A tyrosine on a short helix stood at the middle of the binding site on the target, a LytTr DNA-binding domain-containing protein from Arcicella aurantiaca. The starting design was a 67-residue minibinder that met this site with its third and fourth helices. All structures and binding effects described here were computed, and none was measured.

Target sequence: MKRFISKYNPMKKATPHFCEITNDKLFLIRSRKRISLKEIVMLRGEINYTSIHLLSGKVLIVPRTIKIFENLLSSYAFIRTHRAYLVNEYHLQEFDLHKNCVKLTNNMTALISRRRKEAFEHFLD

Starting binder sequence: MLSEEELSKIAKKAIKLLREGKNEEIVSEILKGMSKNDKDNIEWLFANKSGSLKLFFKFKKILRAQQ

Co-folded model of the target and the binder:
């Protein structure tokens, strides 16, 4: 009954069971924290976790890869500037292509990888 | 305080005007006199609707000039 399985099983791709996004808010299920996406300045990927850097200066630790967050936030203007950085465009203040970094709200910075630099130069055109 | 629908319409209008080019003054006038909260919400909507980092930076420069 393959056809019935695909009809009644519309999501084969993993639904993130550690969080959800509704009404421009990120809900972290385990910690029961609700965070407005507007408050997220950037996400930084570490070896075993992602750190979420908030406008308040607080840092939330989630044991998931930054790639998962990139996919989760794909309908929002979050920009993968580097394999270790996912940046909220709303908080972008300046590109420094000479130093290969972006300047964000509250003097936060994120790196721009060499591979991604050309794409950002195209956006600036 | 503007509704989300009204904020969305303003964000879309600002995107269209900046995409057409040479409308920075018109966009500045549209935003003049709005509360900081309404401007922040429009900025958020602009960022997520424009699909253009270039247009968003133009928009941010307009907002900064007004403080």
């Amino acid at each position: 009954m393959k056809r019935f399985i695909s009809k009644y099983n519309p999501m084969k791709k993993a639904t993130p069971h550690f969080c959800e996004i509704t009404n421009d808010k990120l809900f972290l299920i385990r910690s029961r924290k609700r965070i407005s996406l507007k408050e997220i300045v950037m996400l930084r990927g570490e070896i075993n976790y992602t750190s979420i850097h908030l406008l308040s200066g607080k840092v939330l630790i989630v044991p998931r890869t930054i790639k998962i967050f990139e996919n989760l936030l794909s309908s929002y203007a979050f920009i993968r500037t580097h394999r270790a950085y996912l940046v909220n465009e709303y908080h972008l203040q300046e590109f420094d292509l000479h130093k290969n970094c972006v300047k964000l709200t509250n003097n936060m910075t994120a790196l721009i990888s060499r591979r991604r630099k050309e794409a950002f130069e195209h956006f600036l055109d | 305080m503007l509704s989300e629908e009204e904020l969305s319409k303003i964000a879309k209008k600002a995107i269209k005007l900046l995409r057409e080019g040479k409308n920075e003054e018109i966009v500045s006038e549209i935003l003049k006199g709005m509360s900081k909260n309404d401007k922040d919400n429009i900025e958020w909507l602009f960022a997520n609707k424009s699909g253009s980092l270039k247009l968003f930076f133009k928009f941010k420069k307009i907002l900064r000039a007004q403080q």

The tyrosine was target Y90. Binder helix 3 reached it with E43, W44 and A47, and extended to target D24, L37, K38, Y76 and A77. Helix 4 touched it with F56 and K60, while L53 and F57 covered a largely nonpolar patch around target L92, F95, F120 and F123. Every substitution below was made in the binder and compared with the running best, initially the starting design.

## Trial 1

With W44→E + F56→L, predicted affinity fell sharply. W44 had donated a hydrogen bond to target D24 and packed against L37, K38, Y76 and Y90, while F56 had rested on target E89 and Y90. The variant could not be placed reliably. A carboxylate near D24 seemed a poor replacement for the broad indole ring, although the two substitutions were not separated.

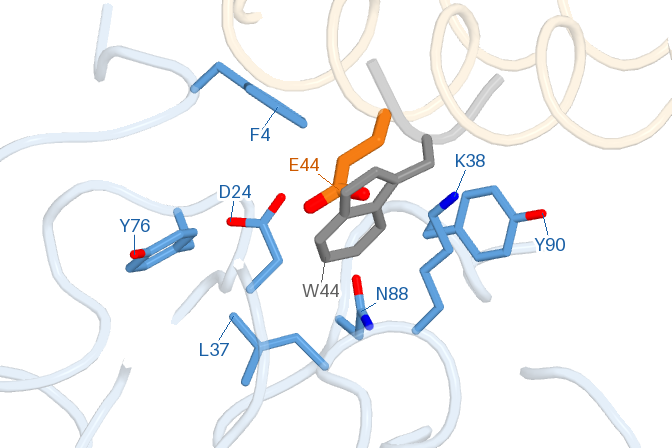
W44→E near target D24, L37, K38, Y76 and Y90, with the old side chain in gray, the new one in orange and target residues in blue. Throughout, dashed lines are the polar contacts of just the one model drawn; only those that persist from model to model count as bonds in the text.

## Trial 2

N48→Q + R64→K was predicted to be harmless, with no real gain either. Glutamine kept the hydrogen bond from position 48 to the backbone of target A77 but gave up the packing on Y76. R64 had only grazed target Q93, and lysine made no lasting contact. Keeping an amide for A77 may have been enough. The starting design remained the running best.

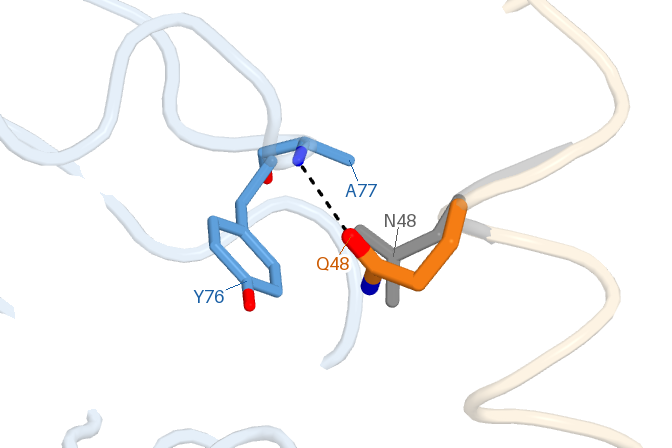
N48→Q beside target Y76 and A77.

## Trial 3

F57→Y was predicted to destabilize the complex. Phenylalanine had packed on target L92, Q93 and F95. Tyrosine kept F95 and reached L124 but left the other two, and binder A47 lost contact with target Y90. The added hydroxyl found no hydrogen-bond partner on the target and may have forced the ring to shift.

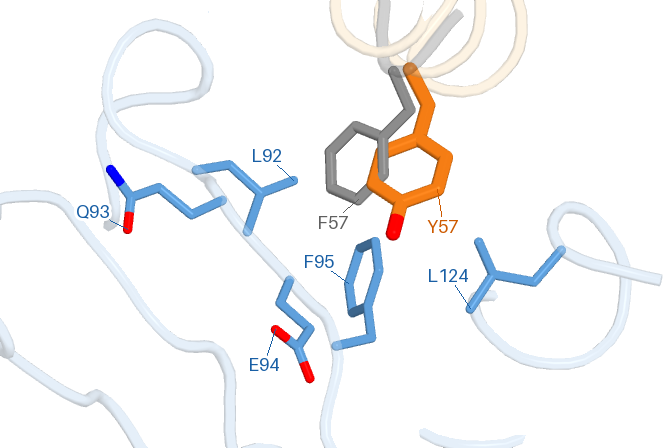
F57→Y among target L92, Q93, F95 and L124.

## Trial 4

The predicted effect of E43→D + A47→M was strongly negative. Both original residues had packed on target Y90, and the variant had no dependable binding mode. Aspartate may have been too short to lie along the ring, or methionine too long for the space alanine had occupied.

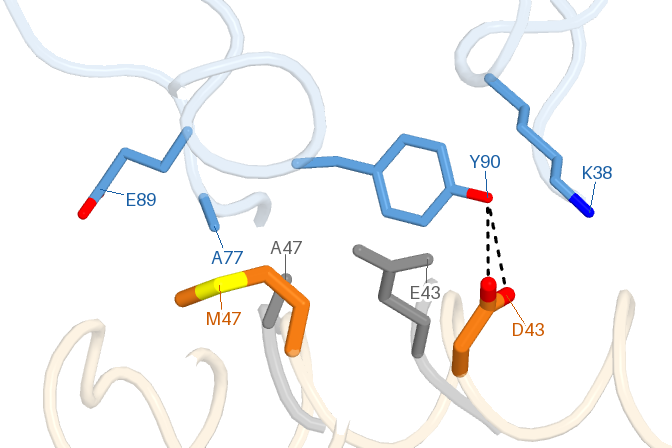
E43→D + A47→M near target K38, A77, E89 and Y90.

## Trial 5

Predicted affinity rose with L55→N. Neither leucine nor asparagine at this helix 4 position made steady contact with the target, so the interface contacts did not explain the gain. The variant became the running best.

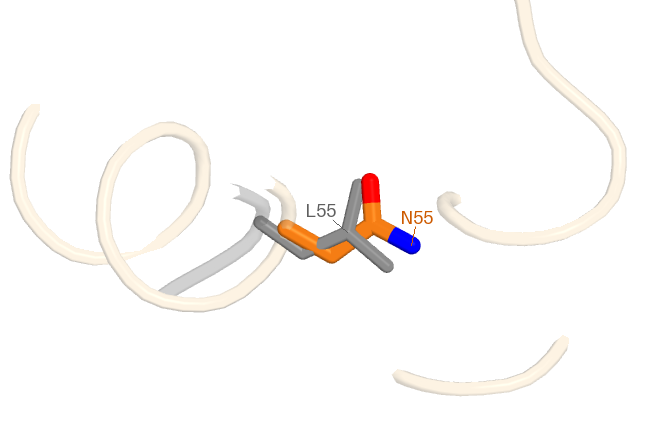
L55→N, with no target residue close enough to be drawn.

## Trial 6

The binder carrying S52→R + F56→I was predicted to bind more weakly. S52, in the loop before helix 4, had brushed target E89, but arginine formed no stable contact with that acid or any other target residue. Isoleucine only skimmed E89, where F56 had packed on both E89 and Y90. Either substitution could have been responsible, and neither was kept.

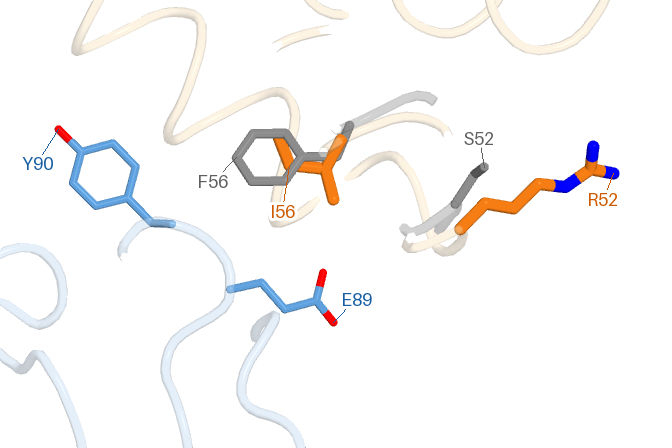
S52→R + F56→I beside target E89 and Y90.

## Trial 7

E43→P was predicted to be very harmful. Glutamate had packed against target Y90, whereas the proline variant yielded no trustworthy complex. Proline lacks the backbone NH used in helical hydrogen bonding, so it may have distorted helix 3 just before W44 as well as removing a contact.

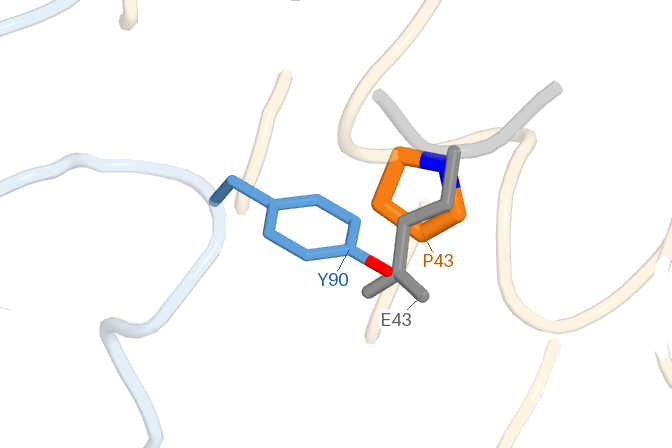
E43→P near target Y90, with the variant laid onto the earlier design's pose.

## Trial 8

W44→F lowered predicted affinity steeply. Phenylalanine still packed on target D24, L37, K38 and Y90, but the hydrogen bond to D24 and the contact with Y76 disappeared. As the only substitution, it suggested that an aromatic ring was not sufficient here: the site appeared to need tryptophan's NH donor, its greater reach, or both.

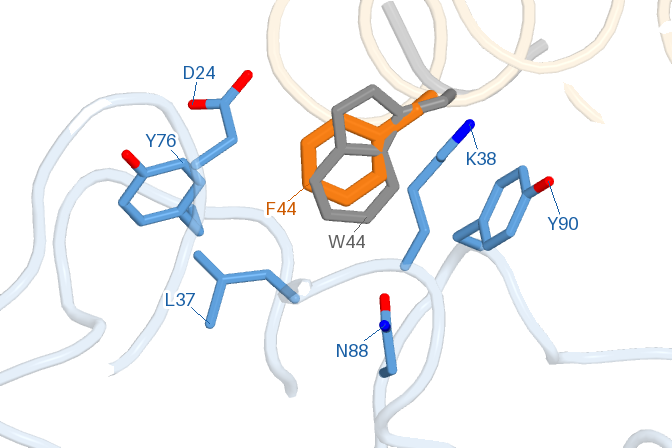
W44→F among target D24, L37, K38, Y76 and Y90.

## Trial 9

K54→V + F57→N was predicted to destabilize the complex severely. In the running best, K54 had only slight contact with target F123, while F57 packed on L92, Q93 and F95. The variant's placement was too uncertain to read new contacts. A small polar amide probably covered the nonpolar patch poorly, and valine, which favors helices less than lysine does, may have added to the cost.

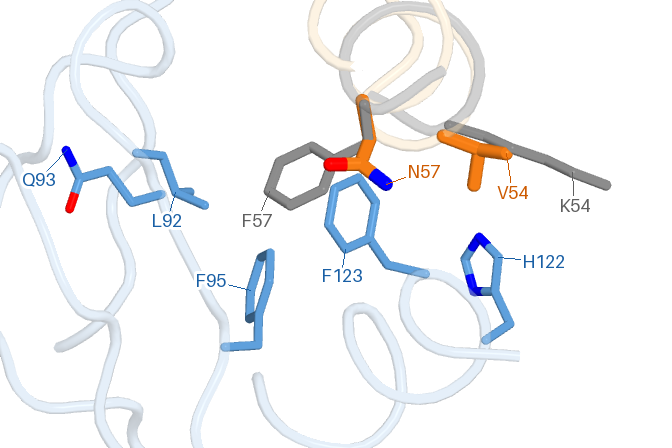
K54→V + F57→N near target L92, Q93, F95, H122 and F123.

## Trial 10

For L53→K + F56→M, the predicted effect was heavily negative. L53 had sat against target E89 and the rings of F95, F120 and F123, with F56 on E89 and Y90. No convincing arrangement emerged for the variant. Burying a charge among phenylalanines would be costly, which made lysine the likelier cause, though it was not tested alone.

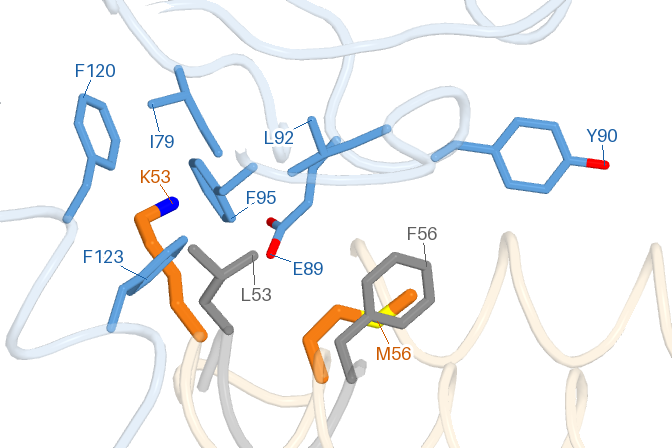
L53→K + F56→M near target E89, Y90, F95, F120 and F123.

## Trial 11

D40→S + A47→V was predicted to stabilize the complex. D40 had made only glancing contact with target K38 and Y90, and serine hydrogen-bonded to both. Valine extended the packing at position 47 from target Y90 alone to A77, E89 and Y90. Elsewhere, binder L53 gained target L92, while L53 and F56 both left E89.

A small hydroxyl and a slightly larger nonpolar group seemed to fit around Y90 more closely, although the gain could not be divided between them. Both joined N55 in the running best.

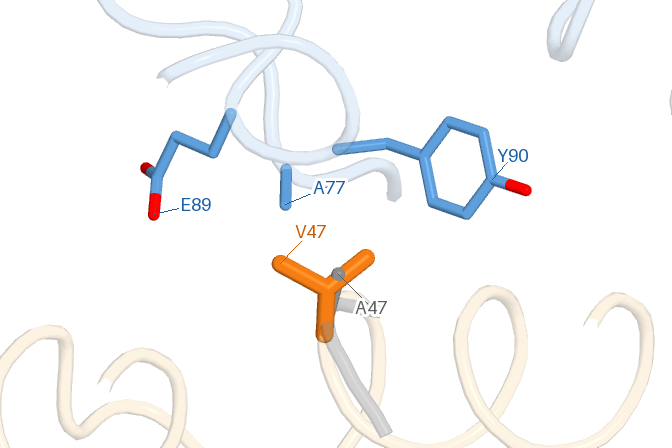
A47→V against target A77, E89 and Y90.

## Trial 12

Predicted affinity dropped a long way with S40→E + V47→A + F56→Y. Glutamate lost serine's hydrogen bonds and only brushed target K38 and Y90, despite carrying the opposite charge to K38. Alanine gave up valine's packing, leaving a faint contact with target A77. Y56 packed on target E89 as well as Y90, and binder L53 regained E89, but these additions apparently did not make up for the looser fit of helix 3.

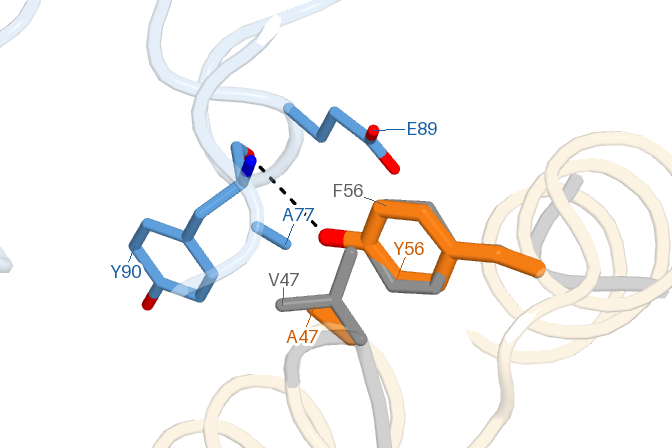
V47→A + F56→Y beside target A77, E89 and Y90.

## Trial 13

E43→Y + K60→M was predicted to bind far more weakly. E43 had lain against target Y90, and K60 had hydrogen-bonded to the backbone of the same residue. The variant was not docked with any certainty. Methionine has no side-chain donor to replace lysine's amine, and a bulky ring at position 43 may have crowded Y90.

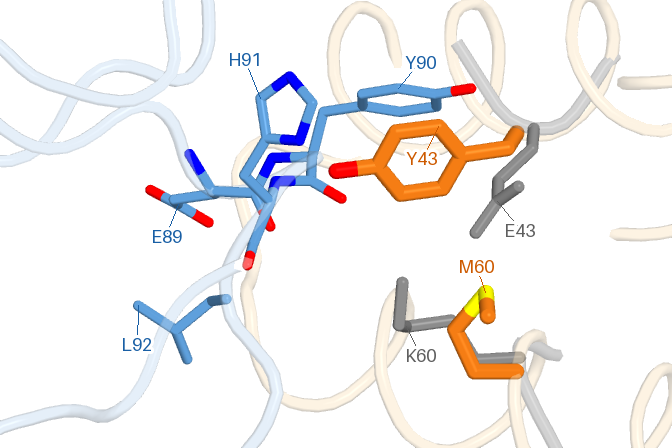
E43→Y + K60→M near target E89, Y90, H91 and L92, with the variant laid onto the earlier design's pose.

## Trial 14

L53→N + F57→L was predicted to do substantial harm. Both original side chains had packed on target L92 and F95. Afterward, N53 packed on target F123 instead, L57 barely reached L124, and binder S52 came against F123. Neither position covered L92 or F95 any longer, suggesting that the smaller side chains, one now polar, had let helix 4 slip off the patch.

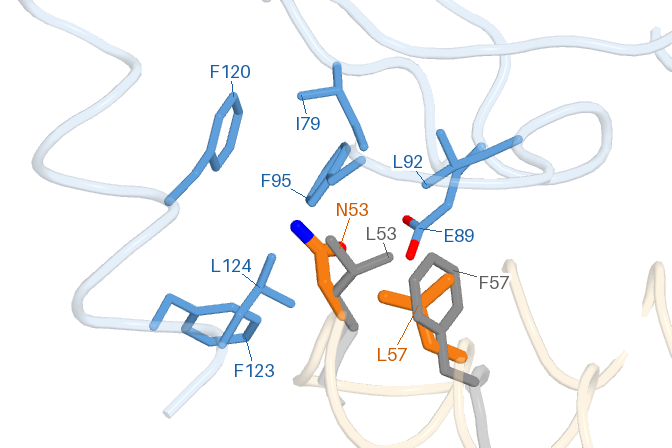
L53→N + F57→L among target L92, F95, F120, F123 and L124.

## Trial 15

With E43→I + L53→G came a large fall in predicted affinity. Isoleucine preserved the packing on target Y90, but glycine lost leucine's contacts with L92 and F95 and hardly met F123. Binder V47 and F56 also came away from Y90, while K54 picked up target D125. Glycine probably left a gap and made helix 4 more flexible, though a cost from I43 could not be excluded.

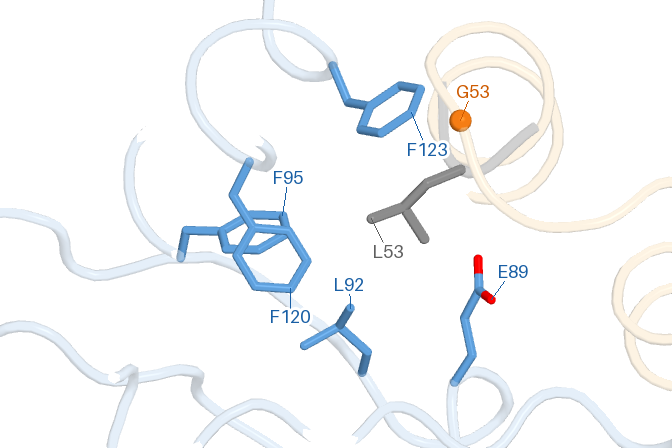
L53→G near target L92, F95, F120 and F123.

## Trial 16

With K54→R + F56→I + F57→M, predicted affinity rose sharply. K54 had only grazed target F123, whereas arginine hydrogen-bonded to the backbones of H122 and F123 and formed a salt bridge with D125. Its guanidinium group can serve several acceptors at once, which suited this end of a target helix. Flexible M57 kept the packing on target L92 and F95 and added Q93. I56 gave up target Y90 and only skimmed E89.

Binder K60 gained a hydrogen bond to the backbone of target E89 and packing on L92, while V47 lost target A77 and L53 lost L92. The arginine network was a plausible source of the gain, but no variant isolated it. All three substitutions entered the running best, including I56, which had been part of the unfavorable pair in trial 6.

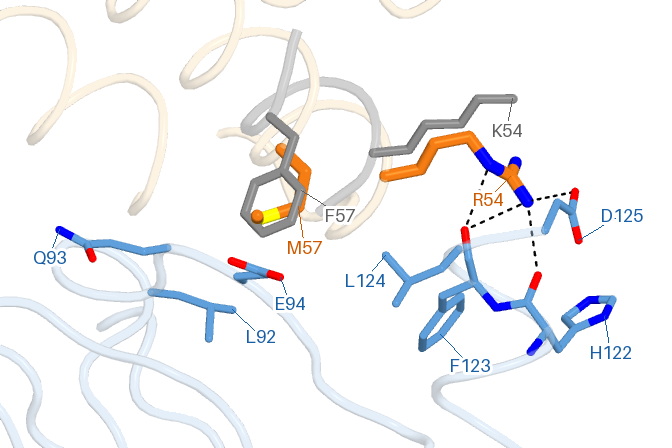
K54→R + F57→M beside target L92, Q93, H122, F123 and D125.

## Trial 17

E43→I + V47→I was predicted to destabilize the complex greatly. E43 had packed on target Y90, and V47 on E89 and Y90, but the variant's binding mode was unresolved. Isoleucine at 47 may have overfilled a space that valine fitted. I43, however, had now appeared in two much poorer variants and could also have been responsible.

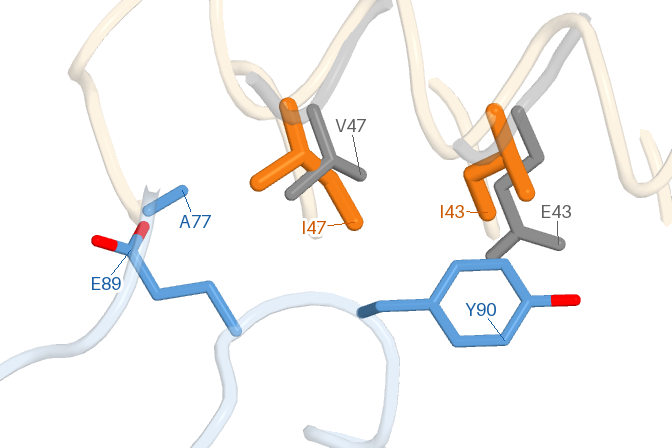
E43→I + V47→I near target A77, E89 and Y90, with the variant laid onto the earlier design's pose.

## Trial 18

The combination W44→E + V47→Y + N48→I had a strongly negative predicted effect. It replaced the indole that bonded to target D24, the valine against E89 and Y90, and the amide that bonded to the A77 backbone and packed on Y76. No credible complex was obtained. Losing tryptophan might have sufficed, given trial 8, but Y47 also added bulk and I48 had no side-chain donor.

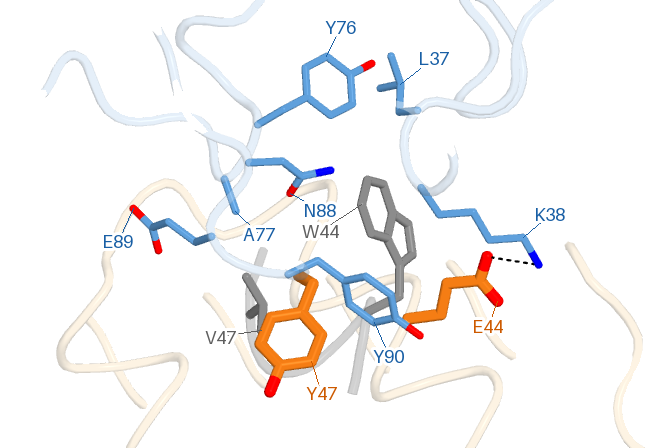
W44→E + V47→Y near target L37, K38, Y76, A77, E89 and Y90.

## Trial 19

The variant with N48→D + K60→W + R64→K was predicted to bind much more weakly, and its position on the target was uncertain. K60 had hydrogen-bonded to the backbones of target E89, Y90 and L92 and packed on the latter two, an arrangement that tryptophan's single NH was unlikely to reproduce. Aspartate lacked the amide donor that N48 could offer target A77. R64 had been marginal at target Q93, and its replacement had been tolerated in trial 2, so the other two substitutions were the likelier causes.

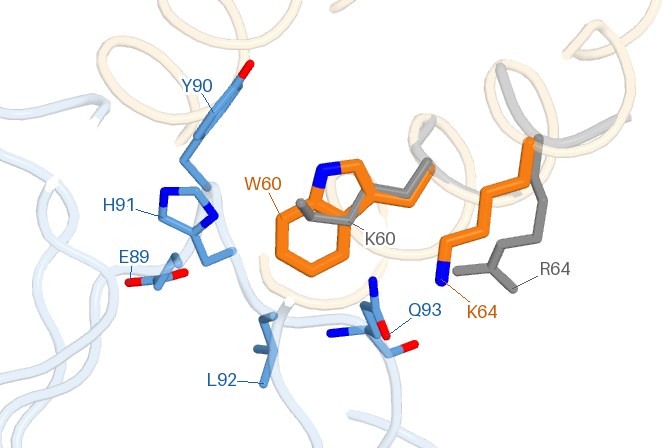
K60→W + R64→K near target E89, Y90, L92 and Q93, with the variant laid onto the earlier design's pose.

## The final design

The overall best came from trial 16 and carried D40→S + A47→V + K54→R + L55→N + F56→I + F57→M. It was predicted to bind far more tightly than the starting design, and its interface was modelled with confidence.

Final binder sequence: MLSEEELSKIAKKAIKLLREGKNEEIVSEILKGMSKNDKSNIEWLFVNKSGSLRNIMKFKKILRAQQ

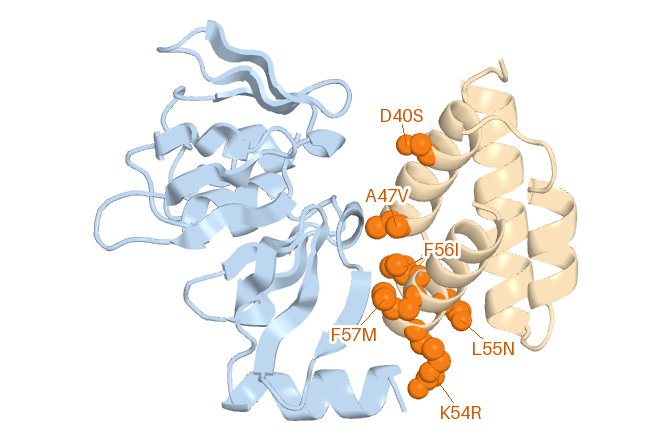
The whole final complex, with the target in pale blue, the binder in pale orange and the side chains that differ from the start as orange spheres.

## What the target wanted

On binder helix 3, the predictions favored tryptophan at 44, spanning target L37, K38, Y76 and Y90 while donating a hydrogen bond to D24. Around it they favored a small hydroxyl at 40 for target K38 and Y90, and a compact nonpolar residue such as valine at 47. Glutamate stayed best at 43, against Y90, and either amide served at 48 for the A77 backbone. Binder N41 also hydrogen-bonded to target K38 but was never varied.

On helix 4, they favored leucine at 53 and methionine or phenylalanine at 57 to cover the patch around target F95. Long basic side chains flanked this pair: arginine at 54 for target D125 and the H122 and F123 backbones, and lysine at 60 for the E89, Y90 and L92 backbones. Asparagine was preferred to leucine at 55 for reasons the contacts did not reveal, and position 56 did not have to be aromatic.

The clearest things to avoid, each predicted to be harmful alone, were proline at 43, phenylalanine at 44 and tyrosine at 57. With less certainty, because they came in combinations, the predictions also disfavored acids at 40, 44 and 48, anything larger than valine at 47, polar residues or glycine at 53, shorter side chains at 57, and loss of the amine at 60.